User: The target is a bacterial helix-hairpin-helix domain-containing protein: MKLQIDRAAIRQLEDLPNIGKAGAADLRLLGIHTPAQLIGQDPYRMYEELCRLTKTRHDPCVYDVFISAVRFMEGAPALPWWNYTAERKAYLRAGK
The starting antibody Fv is: VH: QVQLVQSGAEVKKPGASVKVSCKASGYTFTRYLMHWVRQAPGQGLEWMGYIKPRFGRTKYNEKFRGKATMTSDTSASTAYMELSSLRSDDTAVYYCARTEQGKLRFDYWGQGTTVTVSS VL: DIVMTQSPSTLSASVGDRVTITCKASQDIDKLLAWYQQKPGKAPKLLISDASTLQSGVPSRFSGSGSGTEFTLTISSLQPDDFATYFCQQFWTATWTFGQGTKLEIK

Co-folded model of the target and the binder:
């Protein structure tokens, strides 16, 4: 995954790192239709809301995918979602 | 009702630093970005950066990297901006403003803090 | 950074006039643009978001239009309270830049 992605050129959700068709559909369900709408989002609240809307508990890697997408739009490098797994586990353990 | 109340005006000498506060009320502080915006006398608005209070993450306009430091205290629902190594061209009104998650707009602004840097 | 260019820089008009202020973006920003009104000594006030969505409490004589790179703010019948400086702001990237402002003065 390249670290030098021009955020200003990303126009649709599927252009985001770690976001394919399924991820984009999940984001649209959350009311997120453009990449810019990820700025300022809370990826942990996004996960919980997705579970509520779909009435199912999703794979925990979905936290990490959401963290990666939000962080990327806020200026972080385009990193694989699994780079956020340790951070997510620590957050959930601390009593979320 | 949403309010952003900023600390009072400051007069500083070149080389000093200043820390401006922005106390938020009427909403869940950690659900919003807090931005800082500069307006030099007779000039337009200039976005300086934001802090995401829940995690303390910041994004700076590169022009202000090293000049401004943005922090927050979630227990006090207060954002701070410190300006270091003040120069006369740092004289401006500094505003805080918030962005509601997913709304892409600055819907509430603080009243502004005038910082004057003079010999 | 996305450069936002407003025109005109200054506009003189009379009460009752229809006025239009233009904002151009250096690249396509879809409809991710807001308009603000600022009076001397006061903080900016949000008028319009998403290029055309009127903020609650803003008089209906204000309207916004445009997408892509060119946007307009229109005041259909100017009132005394409308003499102020107007700014556009883009929300396409995290470096959220403003236009340089348009000062609307009473003739």
């Amino acid at each position: 995954m390249k670290l030098q992605i021009d955020r200003a050129a990303i126009r649709q959700l599927e252009d985001l790192p770690n976001i394919g068709k399924a991820g984009a559909a999940d984001l649209r369900l959350l009311g997120i239709h453009t990449p810019a709408q990820l700025i300022g989002q809370d990826p942990y609240r996004m996960y919980e809301e997705l579970c509520r809307l779909t009435k199912t508990r999703h794979d925990p890697c979905v936290y990490d995918v959401f963290i990666s997408a939000v962080r990327f739009m806020e200026g972080a490098p385009a990193l694989p979602w699994w780079n956020y797994t340790a951070e997510r586990k620590a957050y959930l353990r601390a009593g979320k | 009702q949403v309010q952003l109340v900023q600390s009072g005006a400051e007069v500083k000498k070149p080389g000093a630093s200043v820390k401006v506060s922005c106390k938020a009320s009427g909403y869940t502080f950690t659900r919003y970005l807090m931005h800082w915006v500069r307006q030099a006398p007779g000039q337009g608005l200039e976005w300086m950066g934001y802090i995401k209070p829940r995690f303390g993450r910041t994004k700076y306009n590169e022009k202000f990297r090293g000049k401004a430091t943005m922090t927050s205290d979630t227990s006090a629902s207060t954002a701070y901006m410190e300006l270091s190594s003040l120069r006369s061209d740092d004289t401006a009104v500094y505003y805080c403003a918030r962005t509601e998650q997913g709304k892409l707009r600055f819907d509430y602004w603080g009243q502004g803090t005038t910082v004057t840097v003079s010999s | 950074d996305i450069v936002m260019t407003q025109s005109p820089s200054t506009l003189s008009a009379s009460v009752g006039d229809r006025v239009t202020i233009t904002c151009k973006a250096s690249q396509d920003i879809d409809k991710l643009l807001a308009w603000y009104q600022q009076k001397p000594g006061k903080a900016p006030k949000l008028l319009i978001s998403d290029a055309s969505t009127l903020q609650s409490g803003v008089p209906s004589r204000f309207s916004g239009s445009g997408s892509g790179t060119e946007f307009t703010l229109t005041i259909s019948s100017l009132q005394p309270d409308d003499f102020a400086t107007y700014f556009c702001q883009q929300f396409w990237t995290a470096t959220w830049t403003f236009g340089q402002g348009t000062k609307l003065e009473i003739k």
Where do they meet?

Model: All structures and outcomes here are computed, with no experimental check. Antibody residues carry H: or L: for heavy or light, target residues have no prefix, and numbering is sequential along each chain.

The heavy chain covers the Ile39 to Asp42 loop and nearby helices. H:Lys52 and H:Arg54 form salt bridges with Glu74 and Asp42, respectively, while H:Phe55 rests against Tyr44 and Tyr91. The light chain meets Ala8, Arg11 and Ile39.

User: What does H:Y50K/H:G102N do?

Model: It is predicted to weaken binding sharply. H:Tyr50 in CDR-H2 originally grazes Ile39 and Glu74, and H:Gly102 in CDR-H3 grazes Gln37 and Gln41. The mutant cannot be placed reliably, leaving the cause unclear. The start remains the running best.

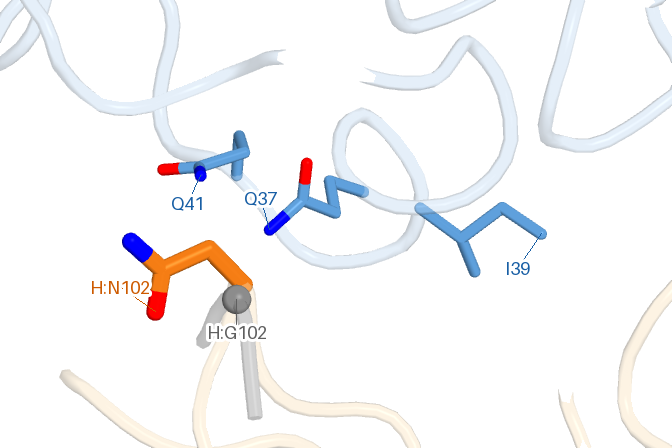
H:G102N overlaid on the earlier pose near Gln37, Ile39 and Gln41, with old side chains gray, new ones orange and target residues blue. Each close-up shows one of several predicted models, with close polar atoms joined by dashes; a bond that most other predictions lack is treated as absent in the text.

User: And H:Q101P?

Model: Computed binding goes up greatly, making this the running best. In CDR-H3, proline gives up glutamine's hydrogen bond to Gln41 but nestles against both Gly40 and Gln41, and H:Lys52 gains contact with Gly40. The rigid ring may hold the loop in a complementary shape.

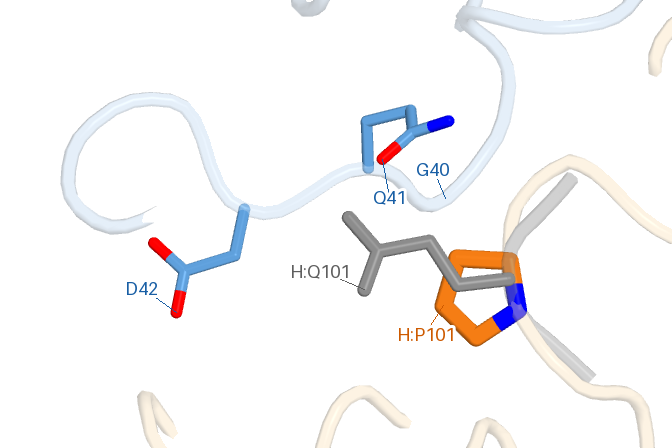
H:Q101P beside Gly40, Gln41 and Asp42.

User: What about L:D30E/L:W92R?

Model: The pair is predicted to boost binding and is kept. In CDR-L1, the longer glutamate turns a glancing contact with Arg11 into a salt bridge. In CDR-L3, arginine loses tryptophan's packing but hydrogen-bonds to the backbone of Ile10 as well as Ala8, despite Arg11's nearby positive charge. Either mutation could be responsible.

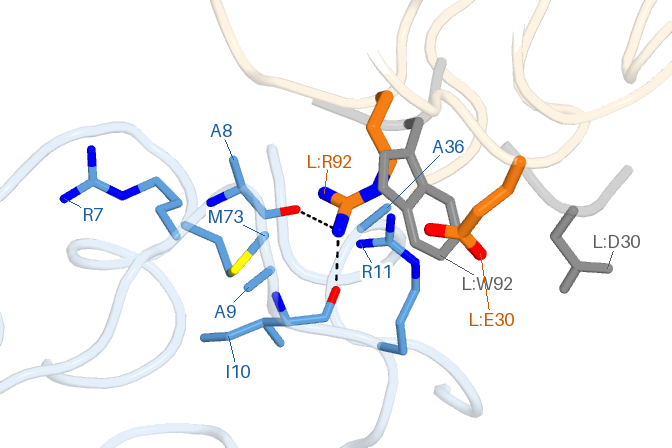
L:W92R and L:D30E with Ala8, Ile10 and Arg11.

User: How does L:E30S/L:R92Y fare?

Model: Computed binding drops far below the running best, and no reliable pose emerges. The mutations remove the side chains that bridge to Arg11 and hold the Ala8 and Ile10 backbone, and either loss might matter.

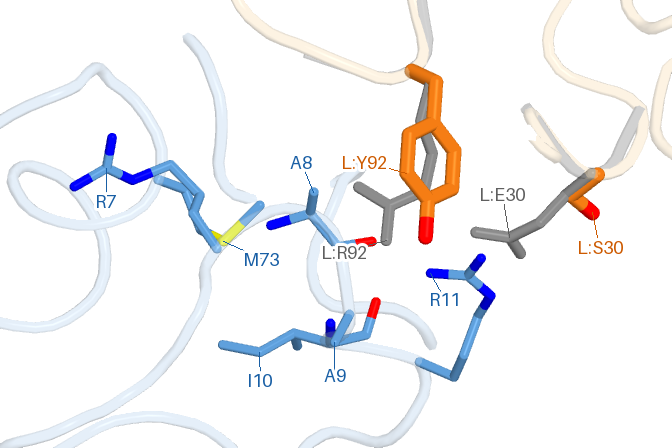
L:R92Y and L:E30S overlaid on the earlier pose near Ala8, Ile10 and Arg11.

User: And H:Y50R/H:L104Y?

Model: This design is predicted to diminish binding greatly. Both original residues only brush the target, whereas arginine pairs with Glu74 and tyrosine, in CDR-H3, hydrogen-bonds to the Ala36 and Gln37 backbone. However, H:Lys59 loses its bond to the Glu74 backbone and L:Ala94 leaves Ile39, so the new contacts may displace more useful ones.

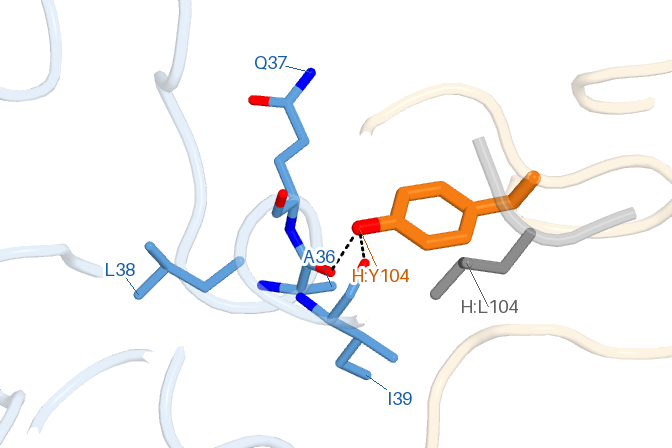
H:L104Y beside Ala36, Gln37 and Ile39.

User: What happens with H:P101L?

Model: Computed binding goes down. Leucine keeps contact with Gln41 but loses Gly40. Glutamine also lacks that packing, suggesting that proline's fit matters more than hydrophobicity alone.

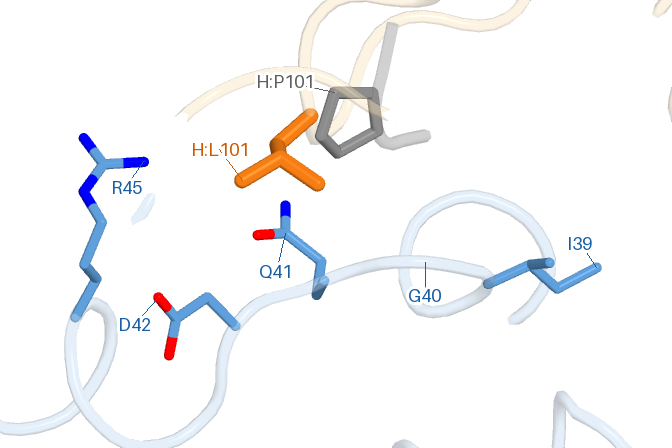
H:P101L beside Gly40 and Gln41.

User: And H:K52N/L:R92L?

Model: Together they are predicted to weaken binding severely, with no dependable pose. H:Lys52 normally touches Gly40, bonds to the Gln41 backbone and pairs with Glu74. Neutral asparagine cannot form that salt bridge, nor can leucine reproduce the hydrogen bonds of L:Arg92.

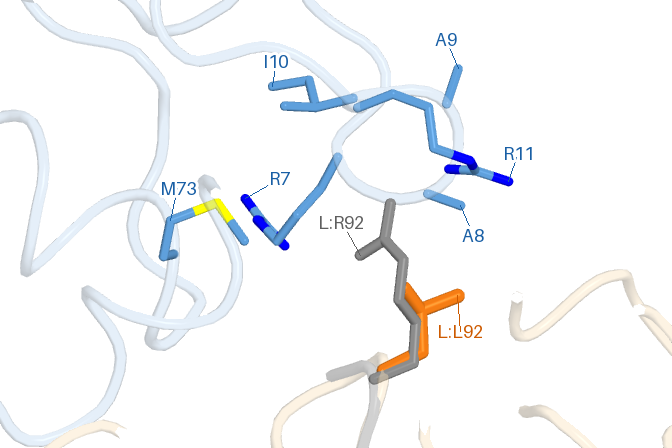
L:R92L overlaid on the earlier pose near Ala8, Ile10 and Arg11.

User: What does L:R92F do alone?

Model: Computed binding goes down steeply, and the antibody's placement becomes uncertain. Phenylalanine's ring offers no hydrogen-bond donor to the Ala8 and Ile10 backbone, which suggests that bulk cannot replace those bonds.

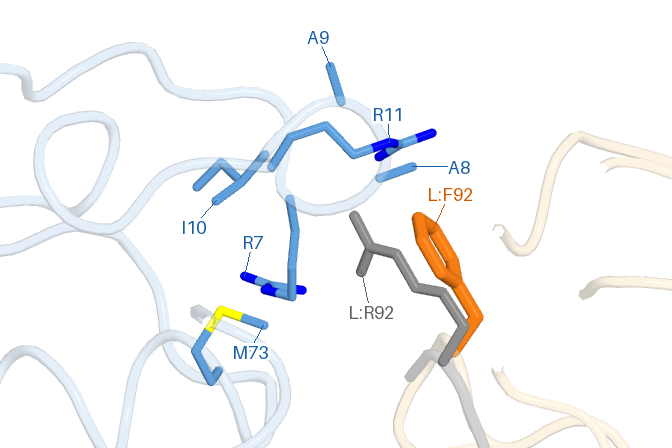
L:R92F overlaid on the earlier pose near Ala8, Ile10 and Arg11.

User: How about H:L33R?

Model: It is predicted to diminish binding sharply. This CDR-H1 position trades packing against Gly40 for a salt bridge with Glu74. The pose shifts, and H:Lys52 loses Gly40 and the Gln41 backbone. A long, charged side chain seems to fit poorly here.

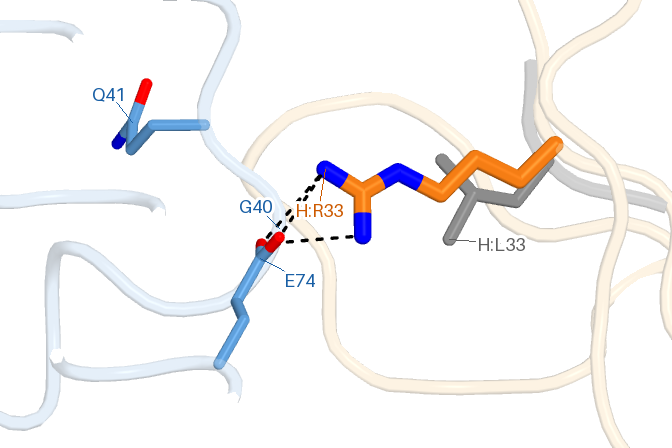
H:L33R near Gly40, Gln41 and Glu74, with the old binder overlaid on the new pose.

User: And H:G102R/H:L104V?

Model: Computed binding falls a long way. Where glycine only skims the target, arginine reaches Ile32 and the Leu30 backbone, and its own backbone bonds to Gln37. Valine, like leucine, hardly meets Ala36 and Ile39. These contacts do not explain the decline.

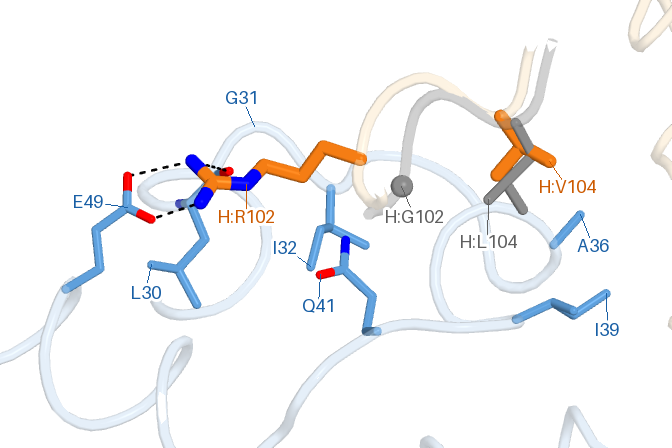
H:G102R and H:L104V near Leu30, Ile32 and Ile39, with the old binder overlaid on the new pose.

User: What comes of L:D28E/L:R92N?

Model: The pair is predicted to weaken binding greatly. The salt bridge from L:Asp28 in CDR-L1 to Arg11 disappears, as do the bonds from L:Arg92, and neither replacement holds a stable contact. Asparagine may be too short to reach the target's backbone.

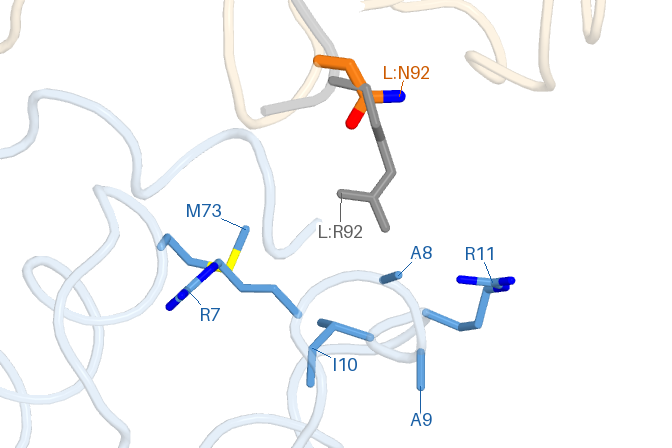
L:R92N beside Ala8, Ile10 and Arg11.

User: And L:F91Y/L:W96F?

Model: This design is predicted to strengthen binding and becomes the running best. In CDR-L3, neither residue at position 91 consistently meets the target, and the smaller ring at 96 retains little contact with Ile39. Elsewhere, H:Lys59 settles against Glu74, L:Thr93 against Ala8, and the L:Asp28 backbone bonds to Arg11. The pair's benefit may therefore be indirect.

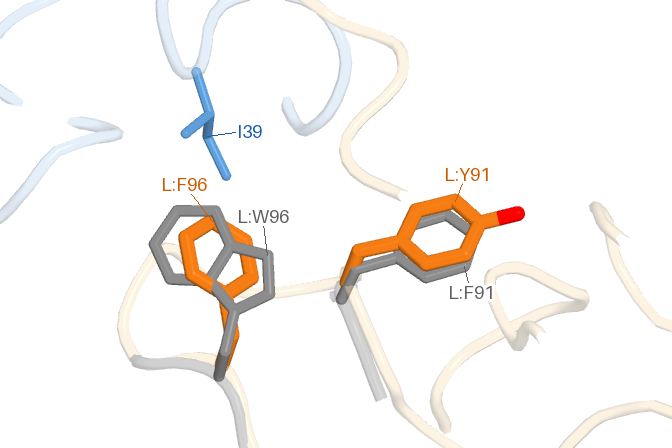
L:W96F and L:F91Y with Ile39.

User: What does H:G102Y do?

Model: Computed binding goes down sharply. In the running best, glycine shares a backbone-to-backbone hydrogen bond with Ile39. Tyrosine instead lies against Gln41, and H:Pro101 loses Gly40. Glycine's small size probably lets the two loops approach closely.

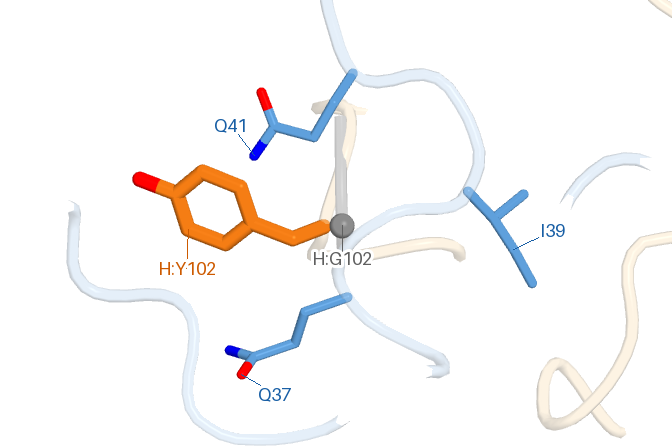
H:G102Y beside Gln37, Ile39 and Gln41.

User: How about H:R31Y/H:L104F?

Model: They are predicted to diminish binding. In CDR-H1, tyrosine replaces a positive charge near Arg45 with packing, while phenylalanine keeps leucine's contact with Ile39. H:Tyr50 gains contacts, but H:Arg54 and H:Lys59 lose their packing against Asp42 and Glu74, which may outweigh the gains.

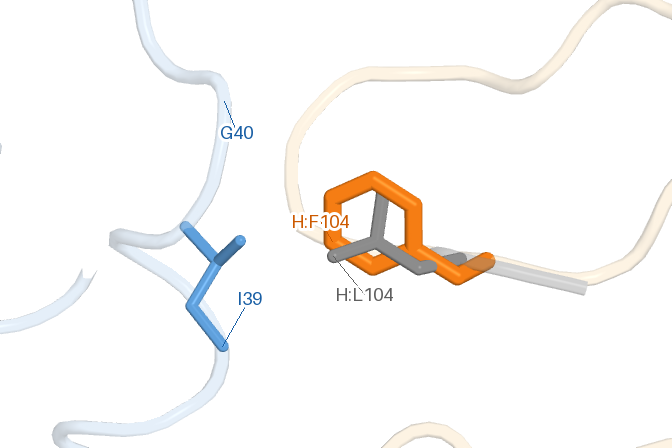
H:L104F beside Ile39 and Gly40.

User: And H:R54K/L:T93N?

Model: Computed binding is essentially unchanged, so the running best stands. Lysine preserves the Asp42 salt bridge without the hydrogen bond to Tyr91. Asparagine gives up threonine's contact with Ala8 and just grazes Ile39. Those lost contacts appear dispensable here.

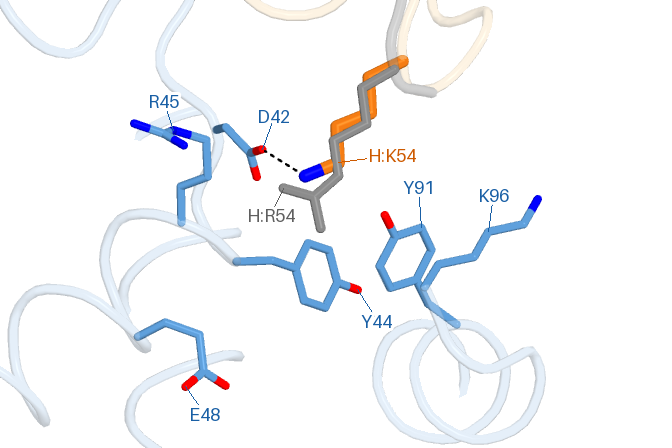
H:R54K beside Asp42 and Tyr91.

User: What about H:L104F/L:R92K?

Model: This combination is predicted to weaken binding. Phenylalanine again maintains contact with Ile39. L:Arg92 by now bonds to the backbone of Arg7, Ala8 and Ile10, whereas lysine bonds only to Ile10. Arginine's branched donor group may matter beyond its charge, though the two mutations' effects cannot be separated.

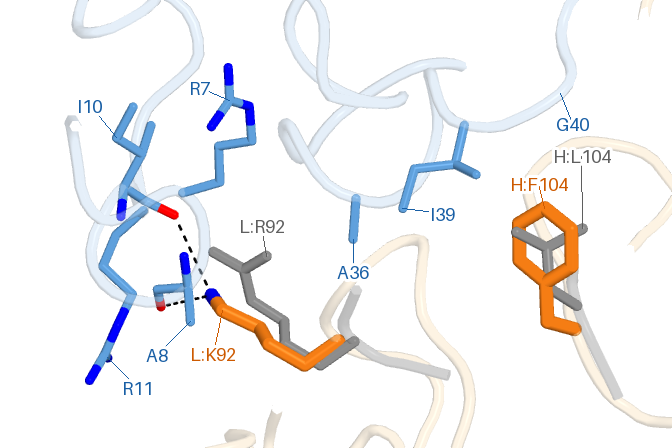
L:R92K and H:L104F with Arg7, Ala8, Ile10 and Ile39.

User: And L:D28E alone?

Model: Computed binding holds about level, and the mutation is not kept. Glutamate retains the Arg11 salt bridge, while L:Glu30 loses its own. This points to L:R92N as the likelier problem in the earlier pair, although the background differs.

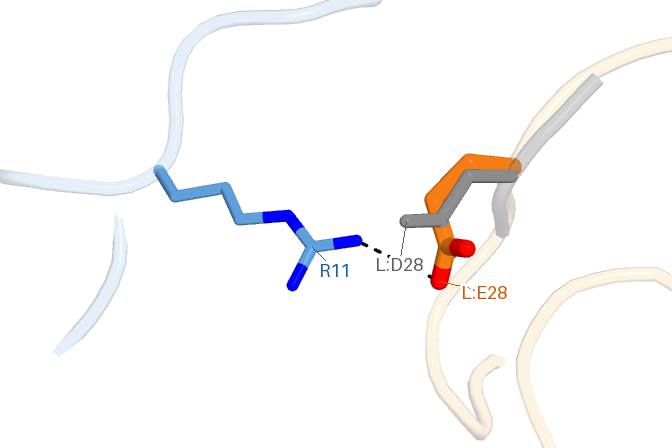
L:D28E beside Arg11.

User: Which design is best overall?

Model: The one carrying H:Q101P/L:D30E/L:F91Y/L:W92R/L:W96F, which together are predicted to boost binding greatly over the start: VH: QVQLVQSGAEVKKPGASVKVSCKASGYTFTRYLMHWVRQAPGQGLEWMGYIKPRFGRTKYNEKFRGKATMTSDTSASTAYMELSSLRSDDTAVYYCARTEPGKLRFDYWGQGTTVTVSS VL: DIVMTQSPSTLSASVGDRVTITCKASQDIEKLLAWYQQKPGKAPKLLISDASTLQSGVPSRFSGSGSGTEFTLTISSLQPDDFATYFCQQYRTATFTFGQGTKLEIK

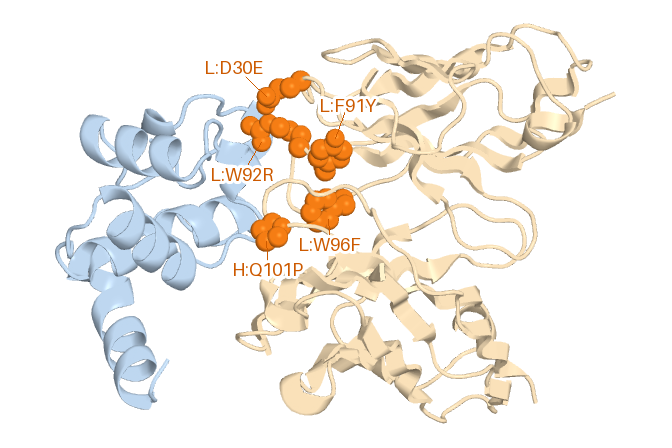
The final complex, with the target pale blue, the binder pale orange and mutated side chains as orange spheres.

User: What does this target want from a binder?

Model: The predictions favor a close fit against Ile39, Gly40 and Gln41, using rigid H:Pro101, tiny H:Gly102 and nonpolar H:Leu33. Around them, the best model has H:Lys52 pairing with Glu74, a positive residue at H:54 facing Asp42, and aromatic H:Phe55 against Tyr44 and Tyr91.

On the light chain, they favor L:Arg92 donating hydrogen bonds to the target's backbone, acidic residues at L:28 and L:30 beside Arg11, and L:Tyr91 together with L:Phe96.

They argue against replacing L:Arg92, enlarging H:Gly102, or adding salt bridges to Glu74 at the expense of existing contacts.